# Side-chain chemistry of a minibinder interface with a CRAL/TRIO N-terminal domain-containing protein

A site that combines nonpolar patches, charged side chains and an open strand edge asks a binder to satisfy packing, electrostatics and backbone hydrogen bonding at once. The target here, a CRAL/TRIO N-terminal domain-containing protein from Bdelloidea, presents all three. Nothing has been assayed: all structures and binding effects are a model's predictions.

Target sequence: MITSSPLFDINQLTTEEQEKFTIVHNELQPNYTSYLQYKLNLELDTKFEKEEEENEWNYELHRFLRARKWNVPHTIKCLVEMIKWRMDNHVDLILEHKPTSDRMNLLQKIVPFVDHGYTKTDRPLYIEKSGLFNVDRLLNSFQPGELIQCHIYWLELHCRLARERSRQTGKHIESFALLHDLNGCKVEMRKVE

Starting binder sequence: MEEILYEMAKSLRYYDRPEEIFVLKGIVVKPKGDDAWKLYYKIMKYVVKGRSSKILKLLEEER

The two are predicted to dock like this:
């Protein structure tokens, strides 16, 4: 197997779930094919792995269905929007974008955060001291577009960490935990509001 | 900053992967469902504006 996760097994779903999965899969086949071609043209350093891409797509379809409570029209709409959003924001290139990678180091000093290993369920764990957030320093140091890029970078990095954990454990690890510690919020300087 | 924060929060819909956990003074809130990104946005908007009493009240209501 050349995939990070176990091969997606549709037979583990109930009959009703299999029907809904198949509807979404078939309806989105043109969108996925177009997106796959887009990704092939990106000239990334890593080689394209067709079986890995197809397996990840099946897991994505299942995840989106679960998140939308198996509502087929809402799932299709959200996946179409997600594909467009990824292309518009160059999401598939973000982790190889060195300027953004370098900016994450400064961001960490302004927004204290740390990756803290893994939860008991093998999900990457991230802890952010959001209560110590220095808004003025952030706005003086980063343009709006940079903040969006760093946000995307962080999300994609943690998706990569989850995929690596999947490979390490032989399970499908698709999520990560983010703890926002709000204690010590700067509000103490403005408590009359 | 609100526009940026809104766009960041809205994009979480495509990930559904981060389990967002908010902690303040022993209160723990974990937004759930299709609208979890909206609660994230509201909480973080108050964090950015320094509105700690509103944060506490919101978390108590969502407990």
């Amino acid at each position: 197997m050349i995939t990070s996760s176990p091969l997606f097994d549709i037979n583990q779903l109930t009959t009703e779930e299999q029907e809904k999965f198949t509807i979404v899969h078939n309806e989105l086949q043109p969108n996925y094919t177009s997106y796959l071609q887009y990704k092939l043209n990106l000239e990334l350093d890593t080689k394209f792995e067709k079986e890995e891409e197809e397996n990840e797509w099946n897991y994505e379809l299942h995840r989106f269905l679960r998140a939308r409570k198996w509502n087929v029209p809402h799932t299709i709409k959200c996946l179409v929007e997600m594909i467009k959003w990824r292309m518009d924001n160059h999401v598939d290139l973000i982790l190889e974008h060195k300027p953004t990678s370098d900016r994450m180091n400064l961001l960490q000093k302004i927004v204290p955060f740390v990756d803290h290993g893994y939860t008991k369920t093998d999900r990457p764990l991230y802890i952010e001291k959001s209560g110590l957030f220095n808004v003025d320093r952030l706005l003086n140091s980063f343009q709006p577009g940079e903040l969006i890029q760093c946000h995307i970078y962080w999300l994609e990095l943690h998706c990569r960490l989850a995929r690596e954990r999947s490979r390490q454990t032989g399970k499908h690890i698709e999520s990560f935990a983010l703890l926002h510690d709000l204690n010590g919020c700067k509000v103490e300087m403005r408590k009359v509001e | 900053m609100e526009e940026i924060l809104y766009e960041m929060a809205k994009s979480l819909r495509y990930y559904d992967r981060p389990e967002e956990i908010f902690v303040l003074k022993g209160i723990v809130v974990k937004p759930k469902g299709d609208d979890a990104w909206k609660l994230y946005y509201k909480i973080m908007k108050y964090v950015v504006k320094g509105r700690s009493s509103k944060i506490l009240k919101l978390l108590e209501e969502e407990r």

The 63-residue binder lays its first helix against the target's helices and pairs its first strand with target residues F176 to L182. Each design mutates the parent sequence, meaning the best one so far.

## The paired strand and its neighbours

Design 1 makes P18->V at the start of the binder's strand, where proline rests on target F176. The mutation is predicted to improve binding and is kept. Valine retains that contact, so the benefit may come from the backbone, since β-branched residues suit strands better than proline does.

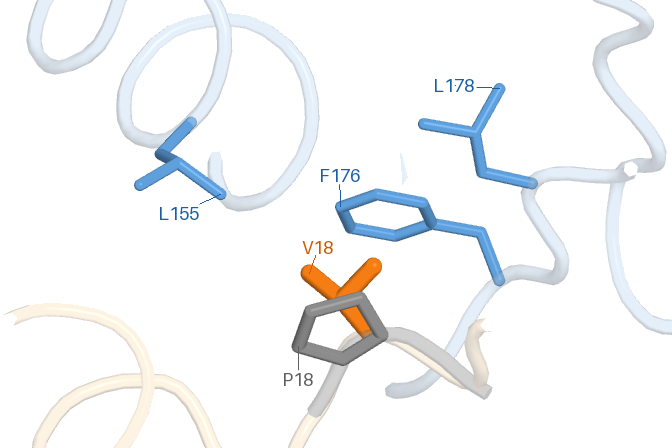
P18->V beside target L155, F176 and L178, with the old side chain gray, the new one orange and target residues blue. In every panel, a dashed line is a polar contact in that particular model; the text follows the consensus of the predictions, so the two can differ.

Design 2 combines D16->W and E19->Y. In the loop before the strand, D16 contacts target A67 and forms a salt bridge with R68, while the binder's E19 bridges to target R123 and pairs its backbone with F176 and L178. The design is predicted to bind far worse and is discarded. It yields no reliable pose, though replacing two salt-bridging acids with bulky aromatics is a plausible cause.

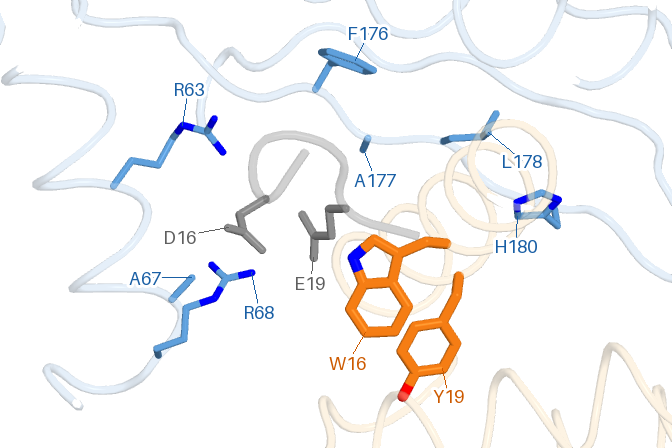
D16->W and E19->Y, superimposed on the parent's pose, near target R63, R68, F176 and L178.

Design 3 places L59->F in the third helix, where leucine only grazes target L182. Predicted binding is essentially unchanged, and leucine stays. Phenylalanine is equally peripheral, which probably leaves its larger surface unused.

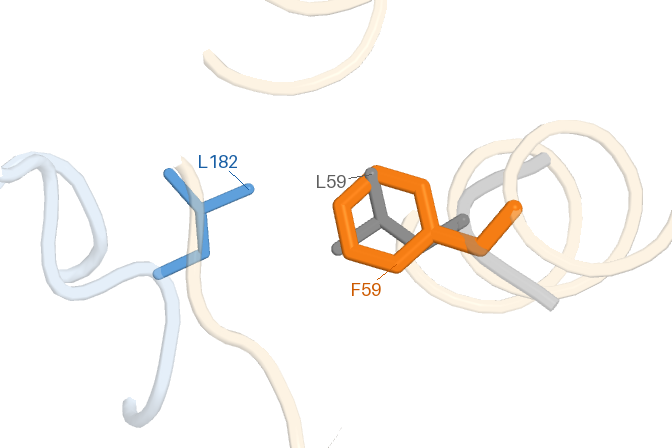
L59->F beside target L182.

## The first helix and adjoining loop

Design 4 introduces L12->Q in the first helix, at a leucine that lightly contacts target H151 and L155. This is predicted to impair binding severely and is not kept. Glutamine actually packs more closely against both residues, so the cost may lie in partly burying a polar amide without a hydrogen-bond partner.

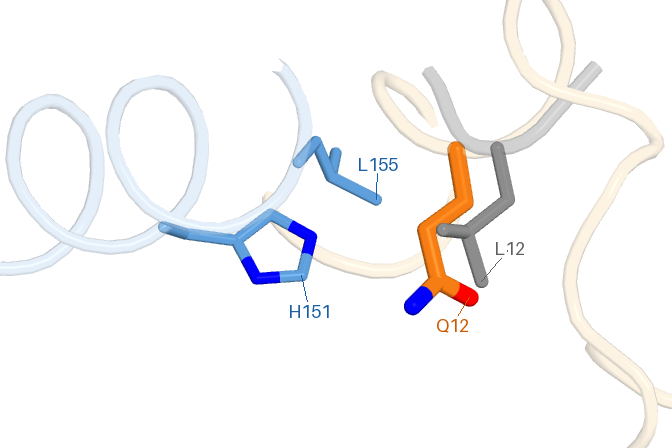
L12->Q with target H151 and L155.

Design 5 pairs Y14->K in the helix with L24->M in the strand. The tyrosine lies against target C78, E81, M82 and W85, and the leucine against target L182 and N183. The pair is predicted to bind better, and both mutations enter the parent sequence. Lysine keeps target M82 and W85, and methionine keeps L182. These reduced contacts do not explain the gain, which cannot be assigned to either mutation.

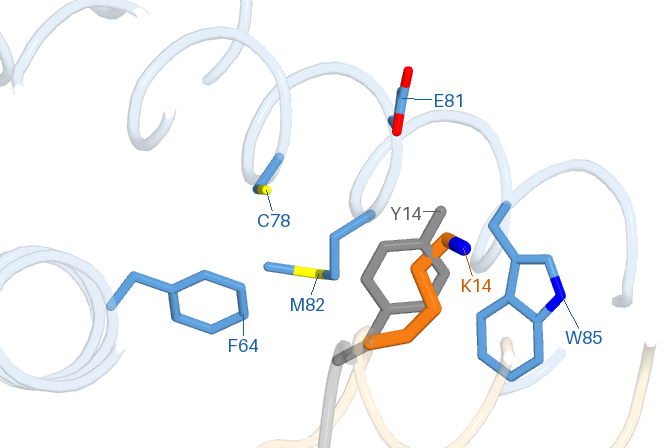
Y14->K among target C78, E81, M82 and W85.

Design 6 carries R17->L and V48->A. The loop arginine forms a salt bridge with target E60, hydrogen-bonds to the E174 backbone and lies against R63 and F176. The valine, in the second helix, contacts target F133 and V135. The mutations are predicted to impair binding and are dropped. Leucine preserves backbone pairing with target F176 and meets L155, H158 and C159, while alanine reaches only F133. The new nonpolar packing may not repay the lost polar bonds, although the two effects are not separated.

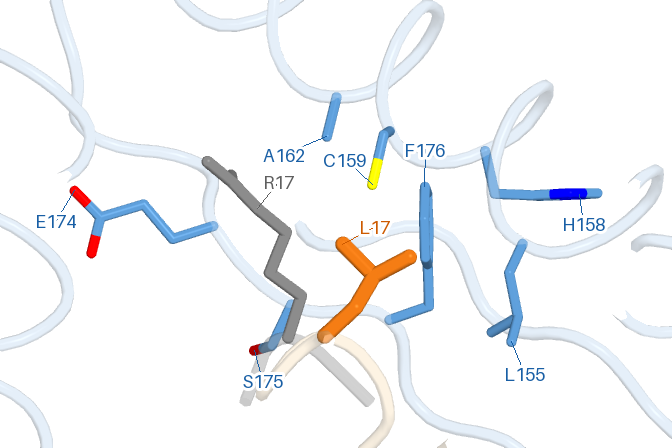
R17->L near target L155, H158, C159, E174 and F176.

Design 7 makes S11->A and F22->L. The helix serine touches target W85 and hydrogen-bonds to H151, and the strand phenylalanine covers target H180 and L182. This design is predicted to bind much worse, so the parent sequence stands. Alanine loses the hydrogen bond and makes only faint contact, whereas leucine keeps both neighbours. The missing hydroxyl is a likely cause, but losing the aromatic ring may also matter.

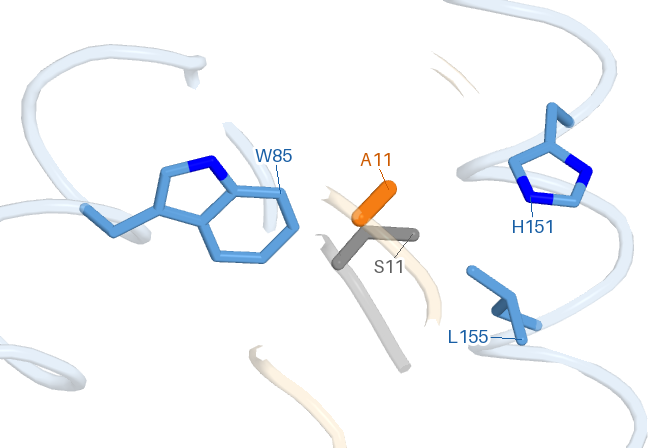
S11->A with target W85, H151 and L155.

Design 8 joins D16->Q to R51->K. Both original loop residues form salt bridges, the aspartate with target R68 and the arginine with target E188. The combination is predicted to bind worse and is set aside. Glutamine contacts target R63, F64 and A67, lysine merely brushes target C185, and both bridges disappear. Weaker charge pairing is a reasonable inference, despite a new bridge from binder D34 to target R68.

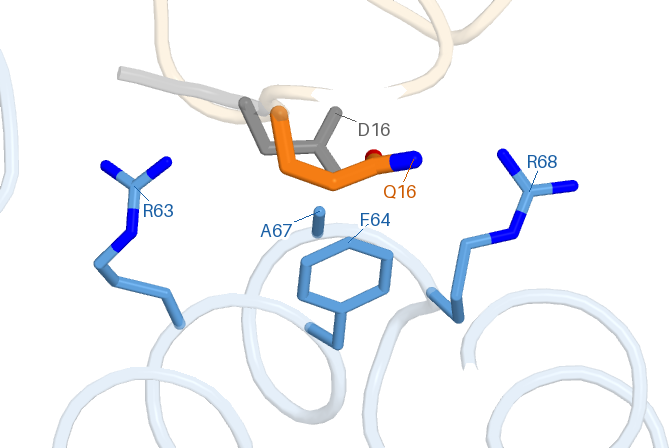
D16->Q among target R63, F64, A67 and R68.

## Side chains along the strand

Design 9 makes E19->A alone. Besides its backbone pairing, the glutamate bridges to target R123 and hydrogen-bonds to S175. The mutation is predicted to impair binding greatly and is rejected. Alanine simply rests against target F176, the pose shifts, and binder S11 loses its bond to target H151. The carboxylate therefore seems to help hold the whole binder in position.

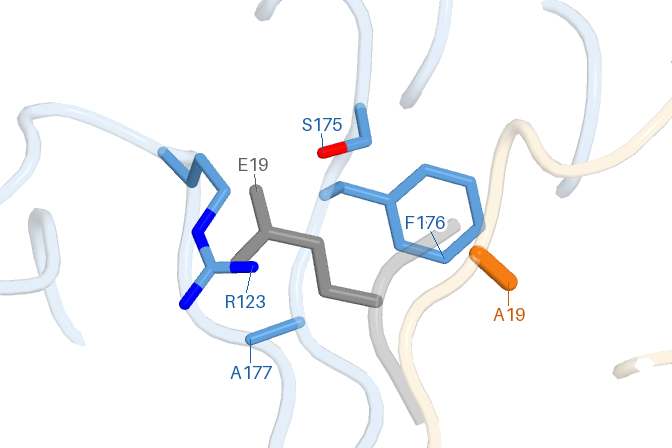
E19->A beside target R123, S175, F176 and A177.

Design 10 introduces M24->R at the strand's end, where methionine lies on target L182. It is predicted to bind far worse, and methionine is retained. Arginine touches target L182 and N183, while binder R51 now approaches the like-charged target R190 and binder R13 loses its backbone bond to target R68. A charge probably suits this nonpolar contact less well than leucine or methionine does.

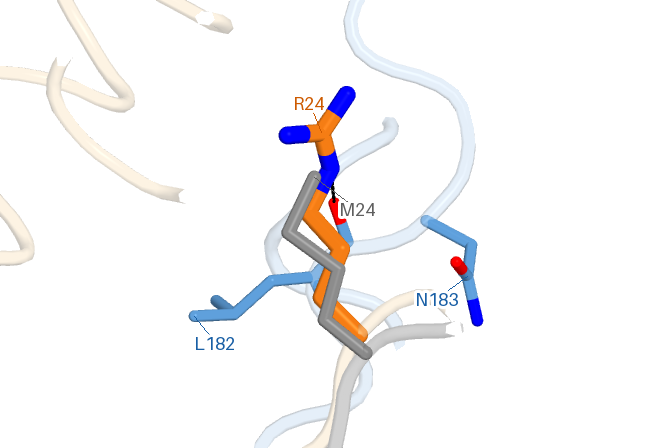
M24->R with target L182 and N183.

Design 11 combines E20->V in the strand with S52->G in the third helix. The glutamate hydrogen-bonds to target H180, and the serine sits against target C185. Together the mutations are predicted to improve binding, and both are carried forward. Neither new residue makes much contact, but binder Y40 now hydrogen-bonds to target H180, and binder I4 and R17 gain packing with target I148 and E174, respectively. Valine's strand preference or glycine's flexibility may let the binder settle more closely.

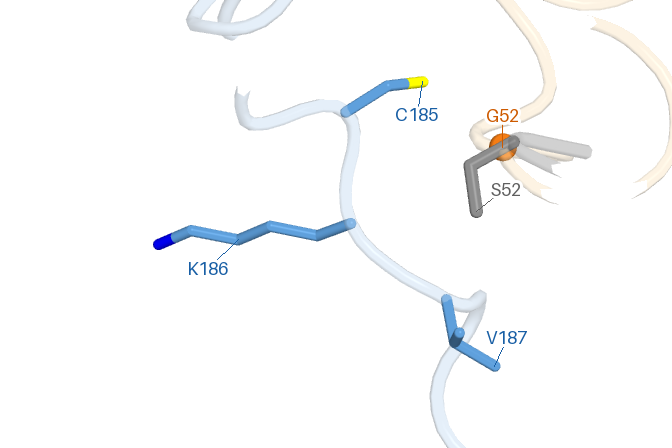
S52->G near target C185, K186 and V187.

## Charged loops and helix contacts

Design 12 makes D16->E and R51->K. The aspartate contacts target R63 and A67 and bridges to R68, while the arginine now only skims target C185 and K186. The design is predicted to bind about as well as the parent sequence and is not adopted. Glutamate preserves the bridge and adds target F64, and lysine stays marginal. The contrast with glutamine suggests that negative charge matters at binder position 16.

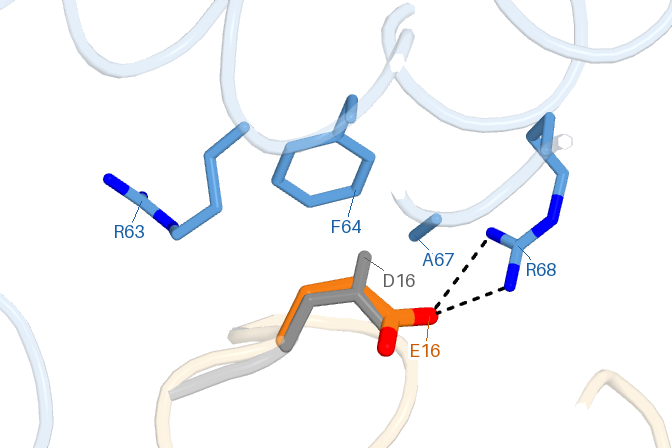
D16->E among target R63, F64, A67 and R68.

Design 13 isolates R51->K, at the same arginine bordering target C185 and K186. Predicted binding hardly changes, so arginine remains. Lysine grazes target C185 alone, and contacts elsewhere are both gained and lost. This tolerance points to D16->Q as the likelier liability in design 8, although the parent sequence differs.

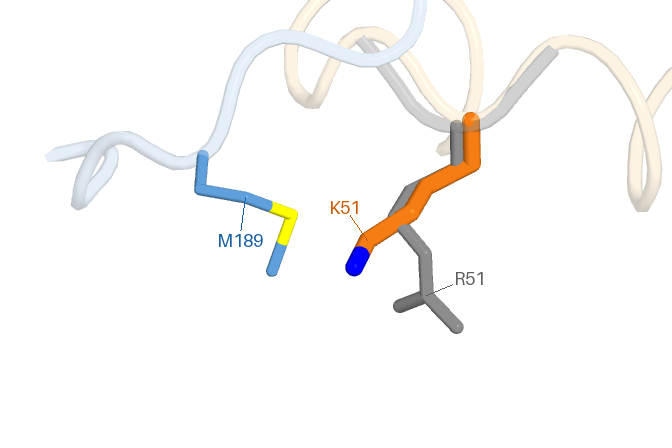
R51->K near target M189.

Design 14 places D34->M in a loop where aspartate scarcely reaches target A67. The mutation is predicted to impair binding sharply and is discarded. Methionine finds no stable target contact, and binder I4, S11 and R13 each lose an interaction. Local contacts do not explain so large an effect, but the aspartate may support the loop's shape or complement nearby target R68.

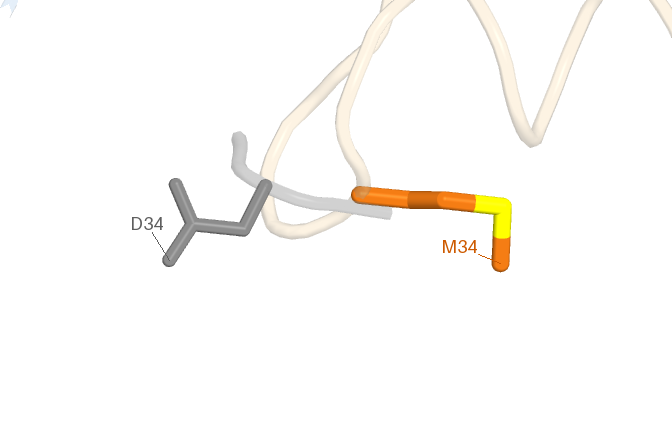
D34->M, with the old binder superimposed on the new pose and no target residue close enough to draw.

Design 15 pairs L12->M with V48->S. The leucine lightly touches target H151 and L155, and the valine lies against target F133 and V135. The pair is predicted to leave binding about the same, and neither mutation is kept. Methionine has no persistent contact and serine only brushes target V135, while binder M1 gains target F133 and L139. Unless the effects cancel, position 12 accepts another nonpolar residue and valine is dispensable at 48.

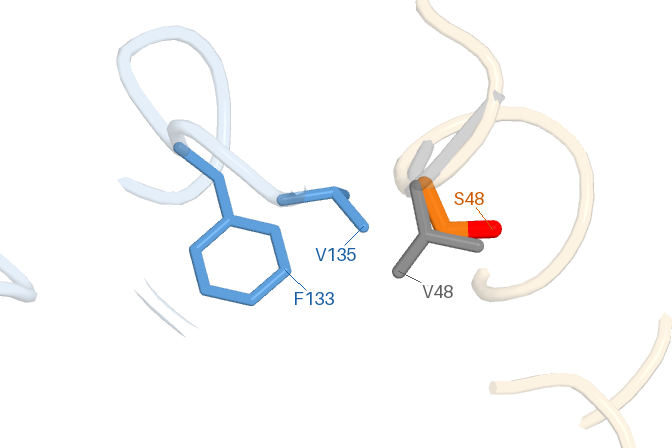
V48->S with target F133 and V135.

## The interface as a whole

Design 11 is the best overall, carrying Y14->K, P18->V, E20->V, L24->M and S52->G. It is predicted to bind far better than the starting binder, with a confidently modelled interface.

Final binder sequence: MEEILYEMAKSLRKYDRVEVIFVMKGIVVKPKGDDAWKLYYKIMKYVVKGRGSKILKLLEEER

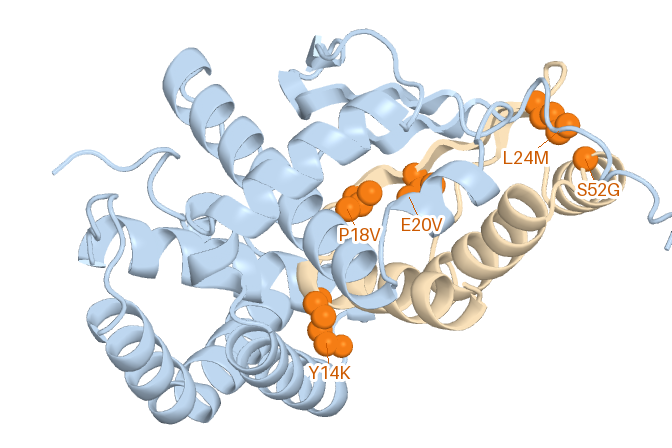
The final complex, with the target pale blue, the binder pale orange and side chains that differ from the start as orange spheres.

The predictions favor a binder strand paired along target F176 to L182, with valine rather than proline at binder position 18, glutamate at 19 facing target R123, and a nonpolar residue at 24. In the binder's first helix and loop, they favor a nonpolar residue at 12 and an acid at 16 facing target R68. Binder D34 is also worth preserving despite its slight contact.

Support for binder S11, R17 and F22, and for K14 with M24 and V20 with G52, comes from paired mutations. Binder I4, M8, Y15, I21 and V23 supply much of the modelled packing but are never varied, while positions 51 and 59 tolerate conservative changes. The predictions argue against removing the acids at 16, 19 or 34, or placing glutamine at 12 or arginine at 24, even where the replacement touches more of the target.